Antibody Fv substitutions against a copper-binding protein

Target, a copper-binding protein: MNLKIATALVLSLSTAGIARAEITVSEAYARAAMPSAPTGAIYMVLHNDGPEDDRLLAAESEIAAKTMLHGSSESAGGVMKMTGHAQGVVIPAGGSHAFAQGGDHVMLMGLTRSLEQGATVSLVLTFEQAGEMRLEVPVDLER

Starting Fv, numbered sequentially along each chain: VH: DVQLQESGPGLVKPSQSLSLTCTVTGYFYANSYILNWIRQFPGNKLEWMGYIYNDEIIEYNPSLKSRISITRDTSKNQFFLQLNSVTTEDTATYYCAIEHRNTYYWGQGTLVTVSA VL: DIVLTQSPTIMSVSPGEKVTLTCSASSSVRKNALYWYQQKPGSSPKVWIYSAKNLFSGVPARFSGSGSGTSYSLTISSMEAEDAASYFCLQSSPNDDTFGGGTKLELK

Backbone model:
């Protein structure tokens, strides 16, 4: 019962003022095939309430040896070739972008500790316009 | 502690393939490694060549993509680099390196000279 | 494709002098993605500064890192003989790491 209000960014911010308040995150959760698996994923929905497109440039978490934005965002090749990082993922003005199972996700490579049901994973997202956003993402192995 | 050792022929003729082995000793969580190959040319320039993560992800430097292959043998904790159709411009010291939080733990390096 | 440019290729400095090594990027690089490596002859590179400004464990306090966007620096407040080495900047990405061309720092 813990996901509706994962509003990680907002508010008490900030000197840049408006831009950072315009991205919100909902439905965030982390999972792996089992608690001790070496690879995990984070899923979420990014909402851009601002008047301009934004772009997610990077995601980082201390629990993984490496993270990446994985999947297709714009692919003439559609291949998985890791094309997302140099270009990022666009979050349209007034719209949203989902990181969902079967699509885009934040891949956690080389987990240094188990993803256990009910624990949290620290995540830092870096946006081109909104800057950094820090989240605590619940582990949910049953979704 | 994890240790890395590169091995393979030190001399390769042009147009042939360069093949190197990285042997990893010690253990890491779940025996899961982000294993990179990086080379250093005469004159000191460094070039990232690619990495392999488990049997799931392989990424190559776009400039090498048409002639590079990185593979692994999990049973022996060995990783392999193959670079096809080499020229004298591929003469370099080749390193394998395990990546963690964008920090590399490098092997000793092995010089490969490409010469007629 | 981010290109990292380090100039000059070789820099000679007297003991005790302040040293500033620069790394210029063709487009903006996040500070968290910018690293410096030190390499002495015959050895593999060692991470020296991570996330643009943080000294790796064991690095002498005379070293510092700074910068943002397209311009980054490594500074040595007072050159020591042991600091003679090649220094490389690196921008890190999940599918393509790019190194600068390096600056060889020599003791005059």
């Amino acid at each position: 019962m813990n996901l509706k209000i994962a509003t990680a960014l907002v508010l008490s911010l900030s000197t840049a003022g408006i831009a950072r308040a315009e991205i919100t995150v909902s439905e965030a959760y982390a999972r792996a095939a089992m608690p001790s698996a070496p690879t995990g994923a984070i899923y979420m929905v990014l909402h851009n309430d601002g008047p301009e497109d934004d772009r997610l440039l990077a995601a980082e978490s201390e629990i993984a040896a490496k993270t990446m934005l994985h999947g297709s965002s714009e692919s003439a090749g559609g291949v998985m070739k890791m094309t997302g990082h140099a270009q990022g993922v666009v979050i349209p003005a007034g719209g949203s972008h989902a990181f969902a199972q079967g699509g885009d996700h934040v891949m956690l490579m080389g987990l240094t500790r188990s993803l256990e049901q009910g624990a949290t994973v620290s995540l830092v997202l870096t946006f081109e316009q909104a800057g950094e956003m820090r989240l605590e993402v619940p582990v949910d192995l049953e979704r | 502690d994890v240790q890395l050792q590169e091995s393979g022929p030190g001399l390769v003729k042009p147009s042939q393939s360069l093949s190197l082995t990285c042997t990893v000793t010690g253990y890491f969580y779940a025996n899961s490694y982000i294993l990179n190959w990086i080379r250093q040319f005469p004159g000191n320039k460094l070039e990232w060549m690619g990495y392999i993560y488990n049997d799931e992800i392989i990424e190559y430097n776009p400039s090498l993509k048409s002639r590079i292959s990185i593979t692994r043998d999990t049973s022996k904790n060995q990783f392999f680099l193959q670079l096809n159709s080499v020229t004298t411009e591929d003469t370099a010291t080749y390193y394998c390196a395990i990546e963690h939080r964008n920090t590399y733990y490098w092997g000793q390096g092995t010089l490969v000279t490409v010469s007629a | 494709d981010i290109v990292l440019t380090q100039s000059p290729t070789i820099m000679s400095v007297s003991p005790g002098e302040k040293v500033t090594l620069t790394c210029s990027a063709s487009s903006s690089v996040r500070k968290n993605a910018l690293y410096w490596y030190q390499q002495k002859p015959g050895s593999s590179p060692k991470v020296w500064i991570y996330s643009a400004k943080n000294l790796f464990s064991g690095v002498p306090a005379r070293f510092s890192g700074s910068g943002s966007g397209t311009s980054y620096s490594l500074t040595i407040s007072s050159m020591e003989a042991e600091d003679a080495a090649s220094y490389f900047c690196l921008q890190s990405s999940p599918n393509d790491d790019t190194f600068g061309g390096g600056t060889k720092l020599e003791l005059k």

Every structure, gain, loss and neutral result described here is computed, not measured.

Trial 1. Heavy-chain Tyr29→Asp and Tyr53→Phe are made in the starting design, the first reference. Tyr29 grazes target Pro38, while Tyr53 hydrogen-bonds to Thr39 and the Pro38 and Gly110 backbone, and rests against Met109. The variant comes out far behind in the prediction, with no reliable pose. Losing the Tyr53 hydroxyl is a plausible cause, though the new charge may contribute.

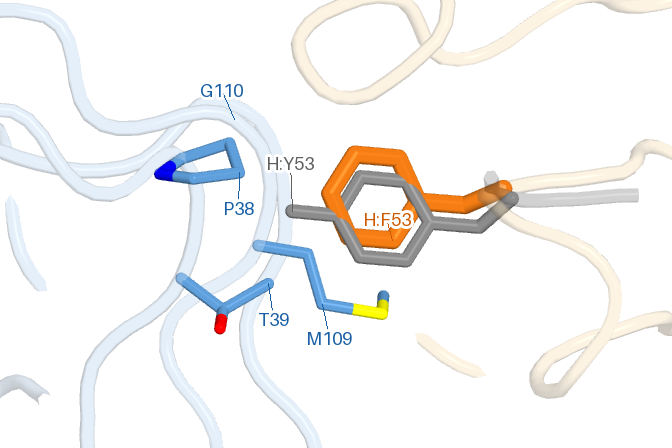
Heavy-chain Tyr53→Phe, with the old side chain gray, the new one orange, and target Pro38, Thr39, Met109 and Gly110 blue. Throughout, dashed lines are the polar contacts of just the one model drawn; the text goes by what most predictions agree on, which may be fewer bonds.

Trial 2. Heavy-chain Ile57→Asn and Arg101→Asp replace an isoleucine lying on target Met68, Met107 and Met109, and an arginine that touches Glu62 and shares a backbone hydrogen bond with Ala65. The pair underperforms badly in silico and cannot be placed with confidence. Asparagine probably suits the nonpolar methionine patch poorly, and aspartate may be repelled by Glu62.

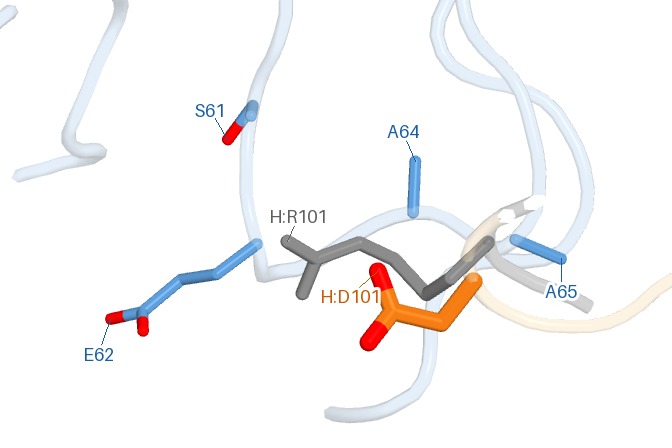
Heavy-chain Arg101→Asp near target Glu62 and Ala65, with the variant laid onto the earlier pose.

Trial 3. Heavy-chain Tyr29→Asn accompanies light-chain Asn32→Lys. Tyr29 brushes target Pro38, and Asn32 hydrogen-bonds to Glu132. The substitutions are predicted to diminish binding. Asn29 finds no stable partner, while Lys32 turns to target Ser61, Glu62 and the Ala64 backbone, and light-chain Arg30 takes up Glu132. These exchanges do not clearly explain the decline.

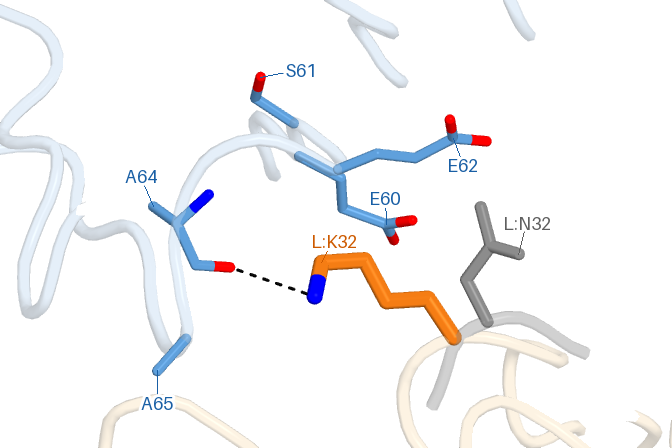
Light-chain Asn32→Lys near target Ser61, Glu62 and Ala64, with the old binder laid onto the new pose.

Trial 4. Light-chain Arg30→Lys and Pro94→Ile alter a salt bridge to target Glu60 and a contact with Met68. By the model, this variant is much less likely to bind, and no dependable pose emerges. Lysine may not reproduce arginine's pairing geometry, or CDR-L3 may need proline to hold its shape.

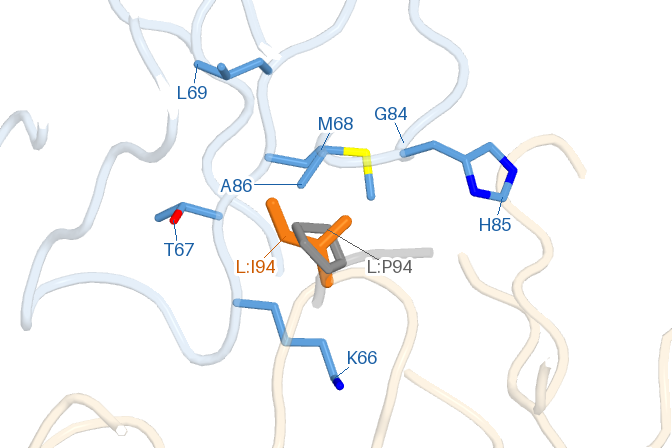
Light-chain Pro94→Ile beside target Lys66, Thr67, Met68 and Leu69.

Trial 5. Heavy-chain Tyr29→Glu and Ile34→Leu change a glancing contact with target Pro38 and a side chain set against Ala65, Lys66 and Met109. The result falls behind the reference in the prediction. The pose shifts, Glu29 makes no lasting contact, and both Leu34 and heavy-chain Tyr51 lose Met109. Leucine's different branching may fit this surface less well.

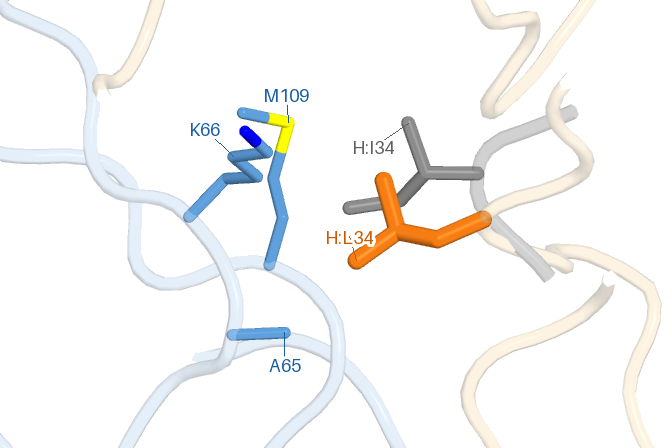
Heavy-chain Ile34→Leu with target Ala65, Lys66 and Met109.

Trial 6. Light-chain Asn32→Arg and Asn95→Tyr replace one asparagine that hydrogen-bonds to target Glu132 and another with no consistent partner. Together they are predicted to boost binding greatly, and both enter the reference. Arg32 forms a salt bridge with Glu132 and lies against Glu60 and Val124, despite the nearby positive charge of target Arg134. Tyr95 covers Met68, His85 and Ala86 and hydrogen-bonds to the Leu69 backbone. Both the charge pairing and the added aromatic surface could account for the gain.

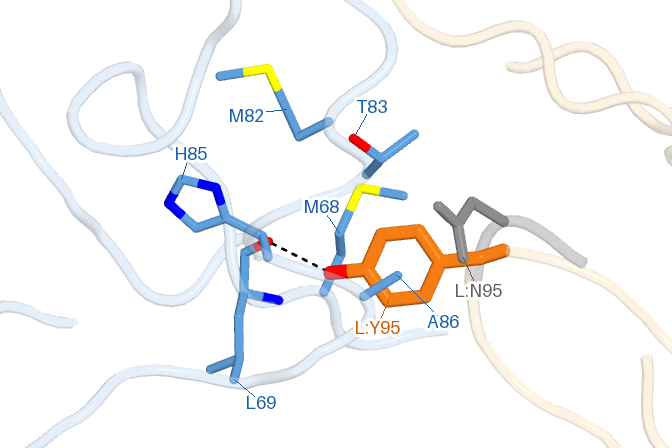
Light-chain Asn95→Tyr among target Met68, Leu69, His85 and Ala86.

Trial 7. Heavy-chain Ile57→Trp is paired with light-chain Tyr95→Lys. Ile57 touches the target's methionine patch and His70, and Tyr95 spans Met68, Leu69, His85 and Ala86. In silico, the variant underperforms by a wide margin. Trp57 keeps only Met68 and His70, and Lys95 only Met68. Tryptophan may be too bulky for the patch, and lysine probably cannot replace the ring's broad contact.

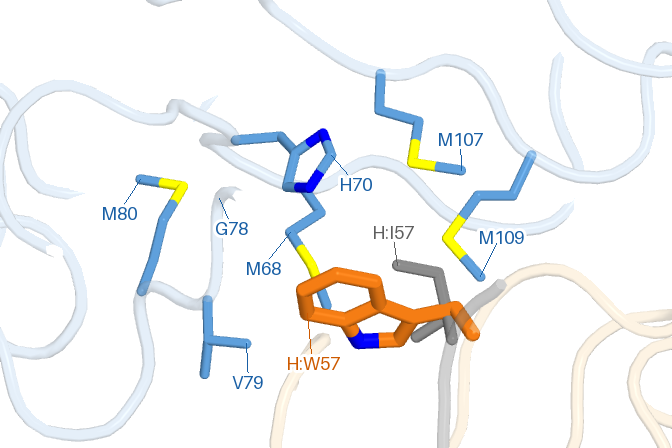
Heavy-chain Ile57→Trp with target Met68, His70, Met107 and Met109.

Trial 8. Heavy-chain Tyr29→Phe and Ile57→Val trim a tyrosine that now has no regular contact and the isoleucine on the methionine patch. The prediction is about level, so the reference stays. Phe29 is also unengaged, while Val57 loses target His70 but retains all three methionines. A smaller branched hydrophobe therefore seems tolerable, even though a few contacts elsewhere lapse.

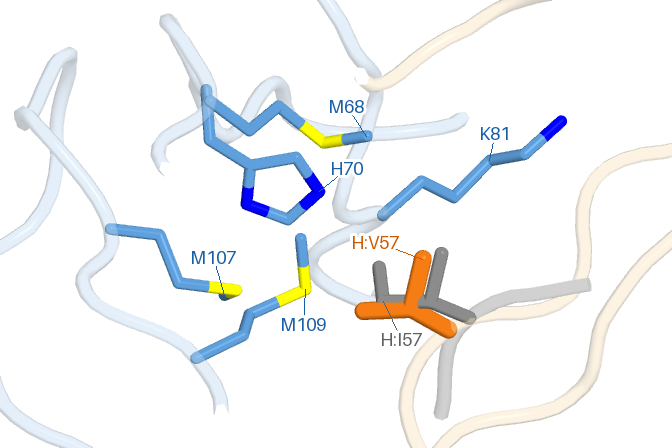
Heavy-chain Ile57→Val with target Met68, His70, Met107 and Met109.

Trial 9. Heavy-chain Tyr29→Phe returns alongside light-chain Arg32→Lys. Tyr29 has no steady partner, whereas Arg32 engages target Glu60, Val124 and Glu132. The model makes this variant less likely to bind. Lys32 keeps only Glu60, and target Lys66 trades its salt bridge with heavy-chain Glu99 for one with light-chain Asp97. Since Phe29 was part of a neutral pair, Lys32 is the likelier cause, suggesting that positive charge cannot stand in for arginine's reach to Glu132.

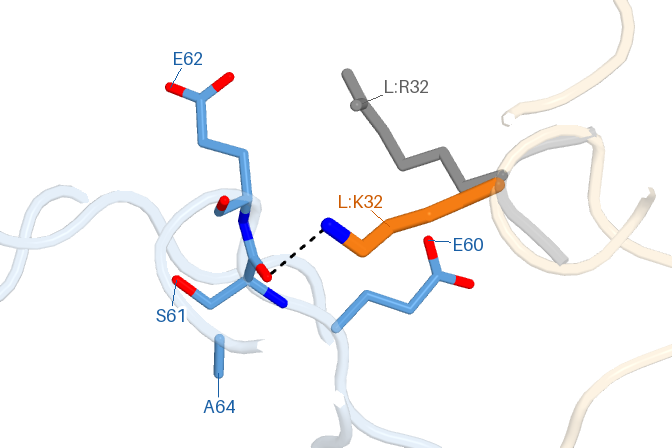
Light-chain Arg32→Lys near target Glu60 and Glu62, with the old binder laid onto the new pose.

Trial 10. Heavy-chain Tyr53→Asn and light-chain Arg32→Leu replace the hydrogen-bonding partner of target Pro38, Thr39 and Gly110 and the salt-bridge partner of Glu132. Predicted binding diminishes sharply. Asn53 only skims Thr39 and Met109, and Leu32 touches Glu60 alone. Heavy-chain Asn54 and Asp55 pick up Pro38 and Thr39, apparently too little to offset the two lost polar anchors.

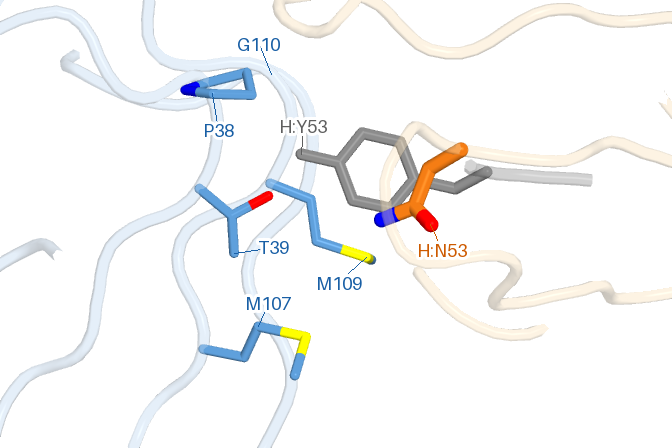
Heavy-chain Tyr53→Asn with target Pro38, Thr39, Met109 and Gly110.

Trial 11. Heavy-chain Tyr51→Lys and light-chain Tyr95→Arg exchange two rings for positive charges. Tyr51 rests on target Lys66 and Met109, and Tyr95 on Met68, His85 and Ala86. The design lands far behind in the prediction, without a trustworthy pose. Lost aromatic packing is a likely reason, perhaps compounded by repulsion between the new lysine and target Lys66.

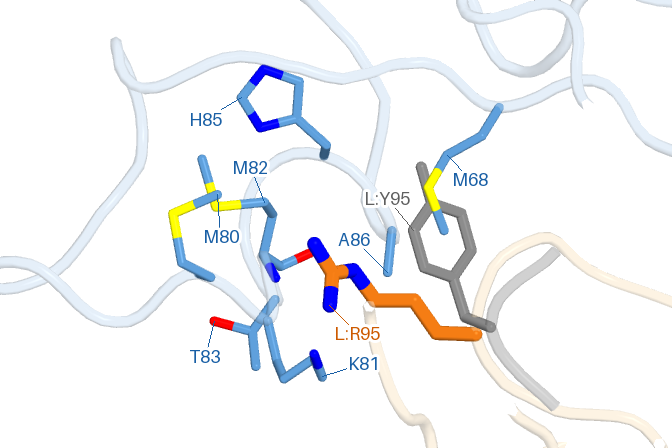
Light-chain Tyr95→Arg near target Met68, His85 and Ala86, with the variant laid onto the earlier pose.

Trial 12. Heavy-chain His100→Val and Arg101→Pro change two CDR-H3 residues that only brush the target in the reference, His100 at Ala65 and Thr112, and Arg101 at Thr112. The variant outperforms the reference in silico and replaces it. Val100 settles against Thr112, Pro101 lies along Ile63, Ala64 and Ala65, and heavy-chain Tyr29 gains a hydrogen bond to the target's Ser36 backbone. Compact nonpolar residues probably match this surface better, and proline may also steady the loop.

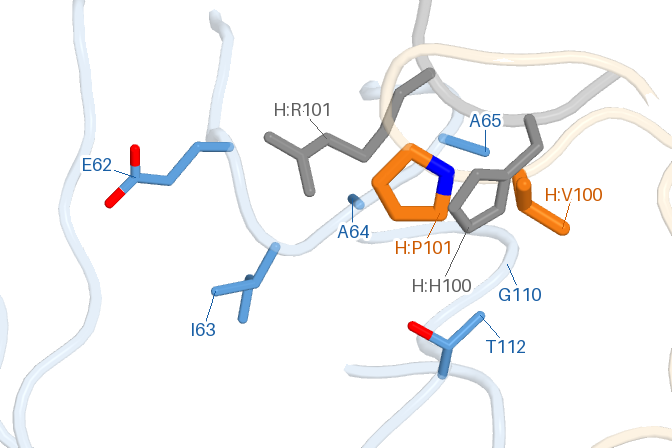
Heavy-chain His100→Val and Arg101→Pro with target Ile63, Ala64, Ala65 and Thr112.

Trial 13. Heavy-chain Glu99→Asn is combined with light-chain Arg30→Tyr. Glu99 forms a salt bridge with target Lys66, and Arg30 forms one with Glu60 while touching Ala58 and Thr126. Binding becomes far less likely, by the model. Asn99 still touches Lys66 and Tyr30 keeps Thr126, but both salt bridges disappear, which probably explains much of the drop.

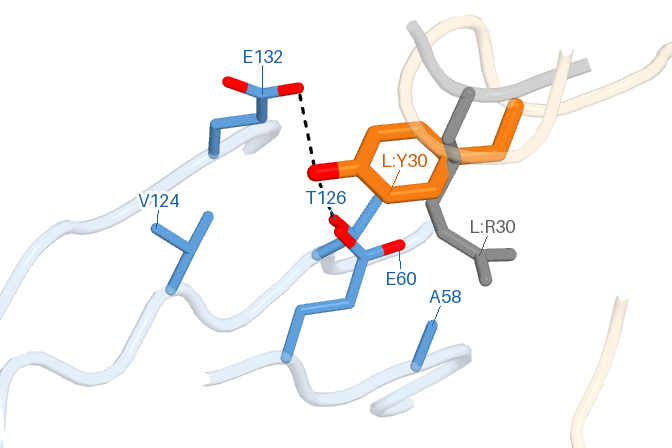
Light-chain Arg30→Tyr with target Ala58, Glu60 and Thr126.

Trial 14. Light-chain Arg32→Phe and Tyr95→Met replace the arginine paired with target Glu132 and the tyrosine now hydrogen-bonded to the backbone of Leu69, His85 and Ala86. This pair comes out behind in the prediction and is not kept. The Fv adopts a different pose, with Phe32 on target Gln117 and Glu142 and Met95 lacking any stable contact. The original residues may help fix the Fv's orientation.

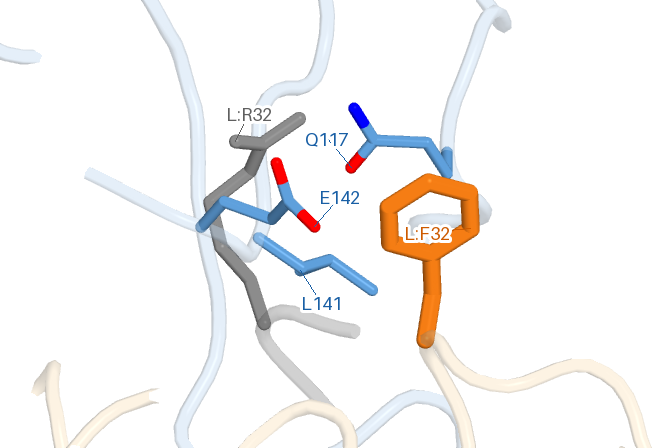
Light-chain Arg32→Phe near target Gln117, Leu141 and Glu142, with the old binder laid onto the new pose.

The best design is that of trial 12, carrying light-chain Asn32→Arg and Asn95→Tyr with heavy-chain His100→Val and Arg101→Pro. It comes out far ahead of the start in the prediction, with a confidently modelled interface.

Final Fv: VH: DVQLQESGPGLVKPSQSLSLTCTVTGYFYANSYILNWIRQFPGNKLEWMGYIYNDEIIEYNPSLKSRISITRDTSKNQFFLQLNSVTTEDTATYYCAIEVPNTYYWGQGTLVTVSA VL: DIVLTQSPTIMSVSPGEKVTLTCSASSSVRKRALYWYQQKPGSSPKVWIYSAKNLFSGVPARFSGSGSGTSYSLTISSMEAEDAASYFCLQSSPYDDTFGGGTKLELK

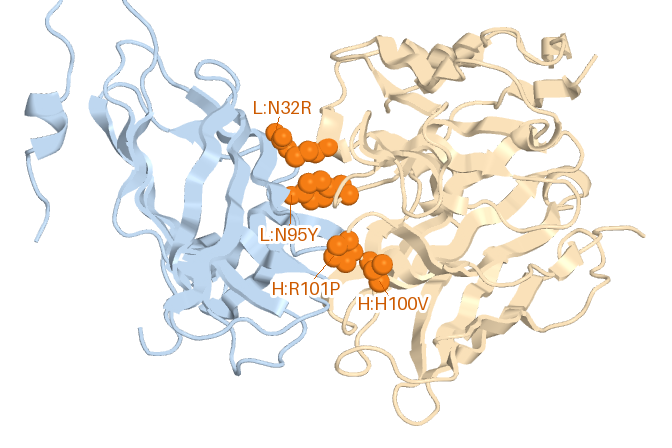
The final complex, with the target pale blue, the binder pale orange and side chains that differ from the start as orange spheres.

The predictions favor a hydrophobic center supported by tyrosines and salt bridges, although paired substitutions leave each position's role an inference. The target's methionine patch suits isoleucine or valine at heavy-chain 57, with heavy-chain Ile34 and Tyr51 covering target Lys66 and Met109. Heavy-chain Tyr53 and light-chain Tyr95 each combine ring packing with hydrogen bonds to the target backbone. Compact heavy-chain Val100 and Pro101 fit target Thr112 and Ile63 to Ala65. The favored charge pairs are heavy-chain Glu99 with target Lys66, and light-chain Arg30 and Arg32 with target Glu60 and Glu132, respectively.

The predictions disfavor designs that replace those arginines, even with lysine, neutralize heavy-chain Glu99, or give up the tyrosines at heavy-chain 51 and 53 or light-chain 95. They also argue against asparagine or tryptophan at heavy-chain 57 and aspartate at heavy-chain 101, and for caution in changing heavy-chain Ile34 or light-chain Pro94. Heavy-chain Tyr29 looks worth keeping too: marginal at first, in the final model it hydrogen-bonds to the backbone of target Ser36, Arg113 and Ser114.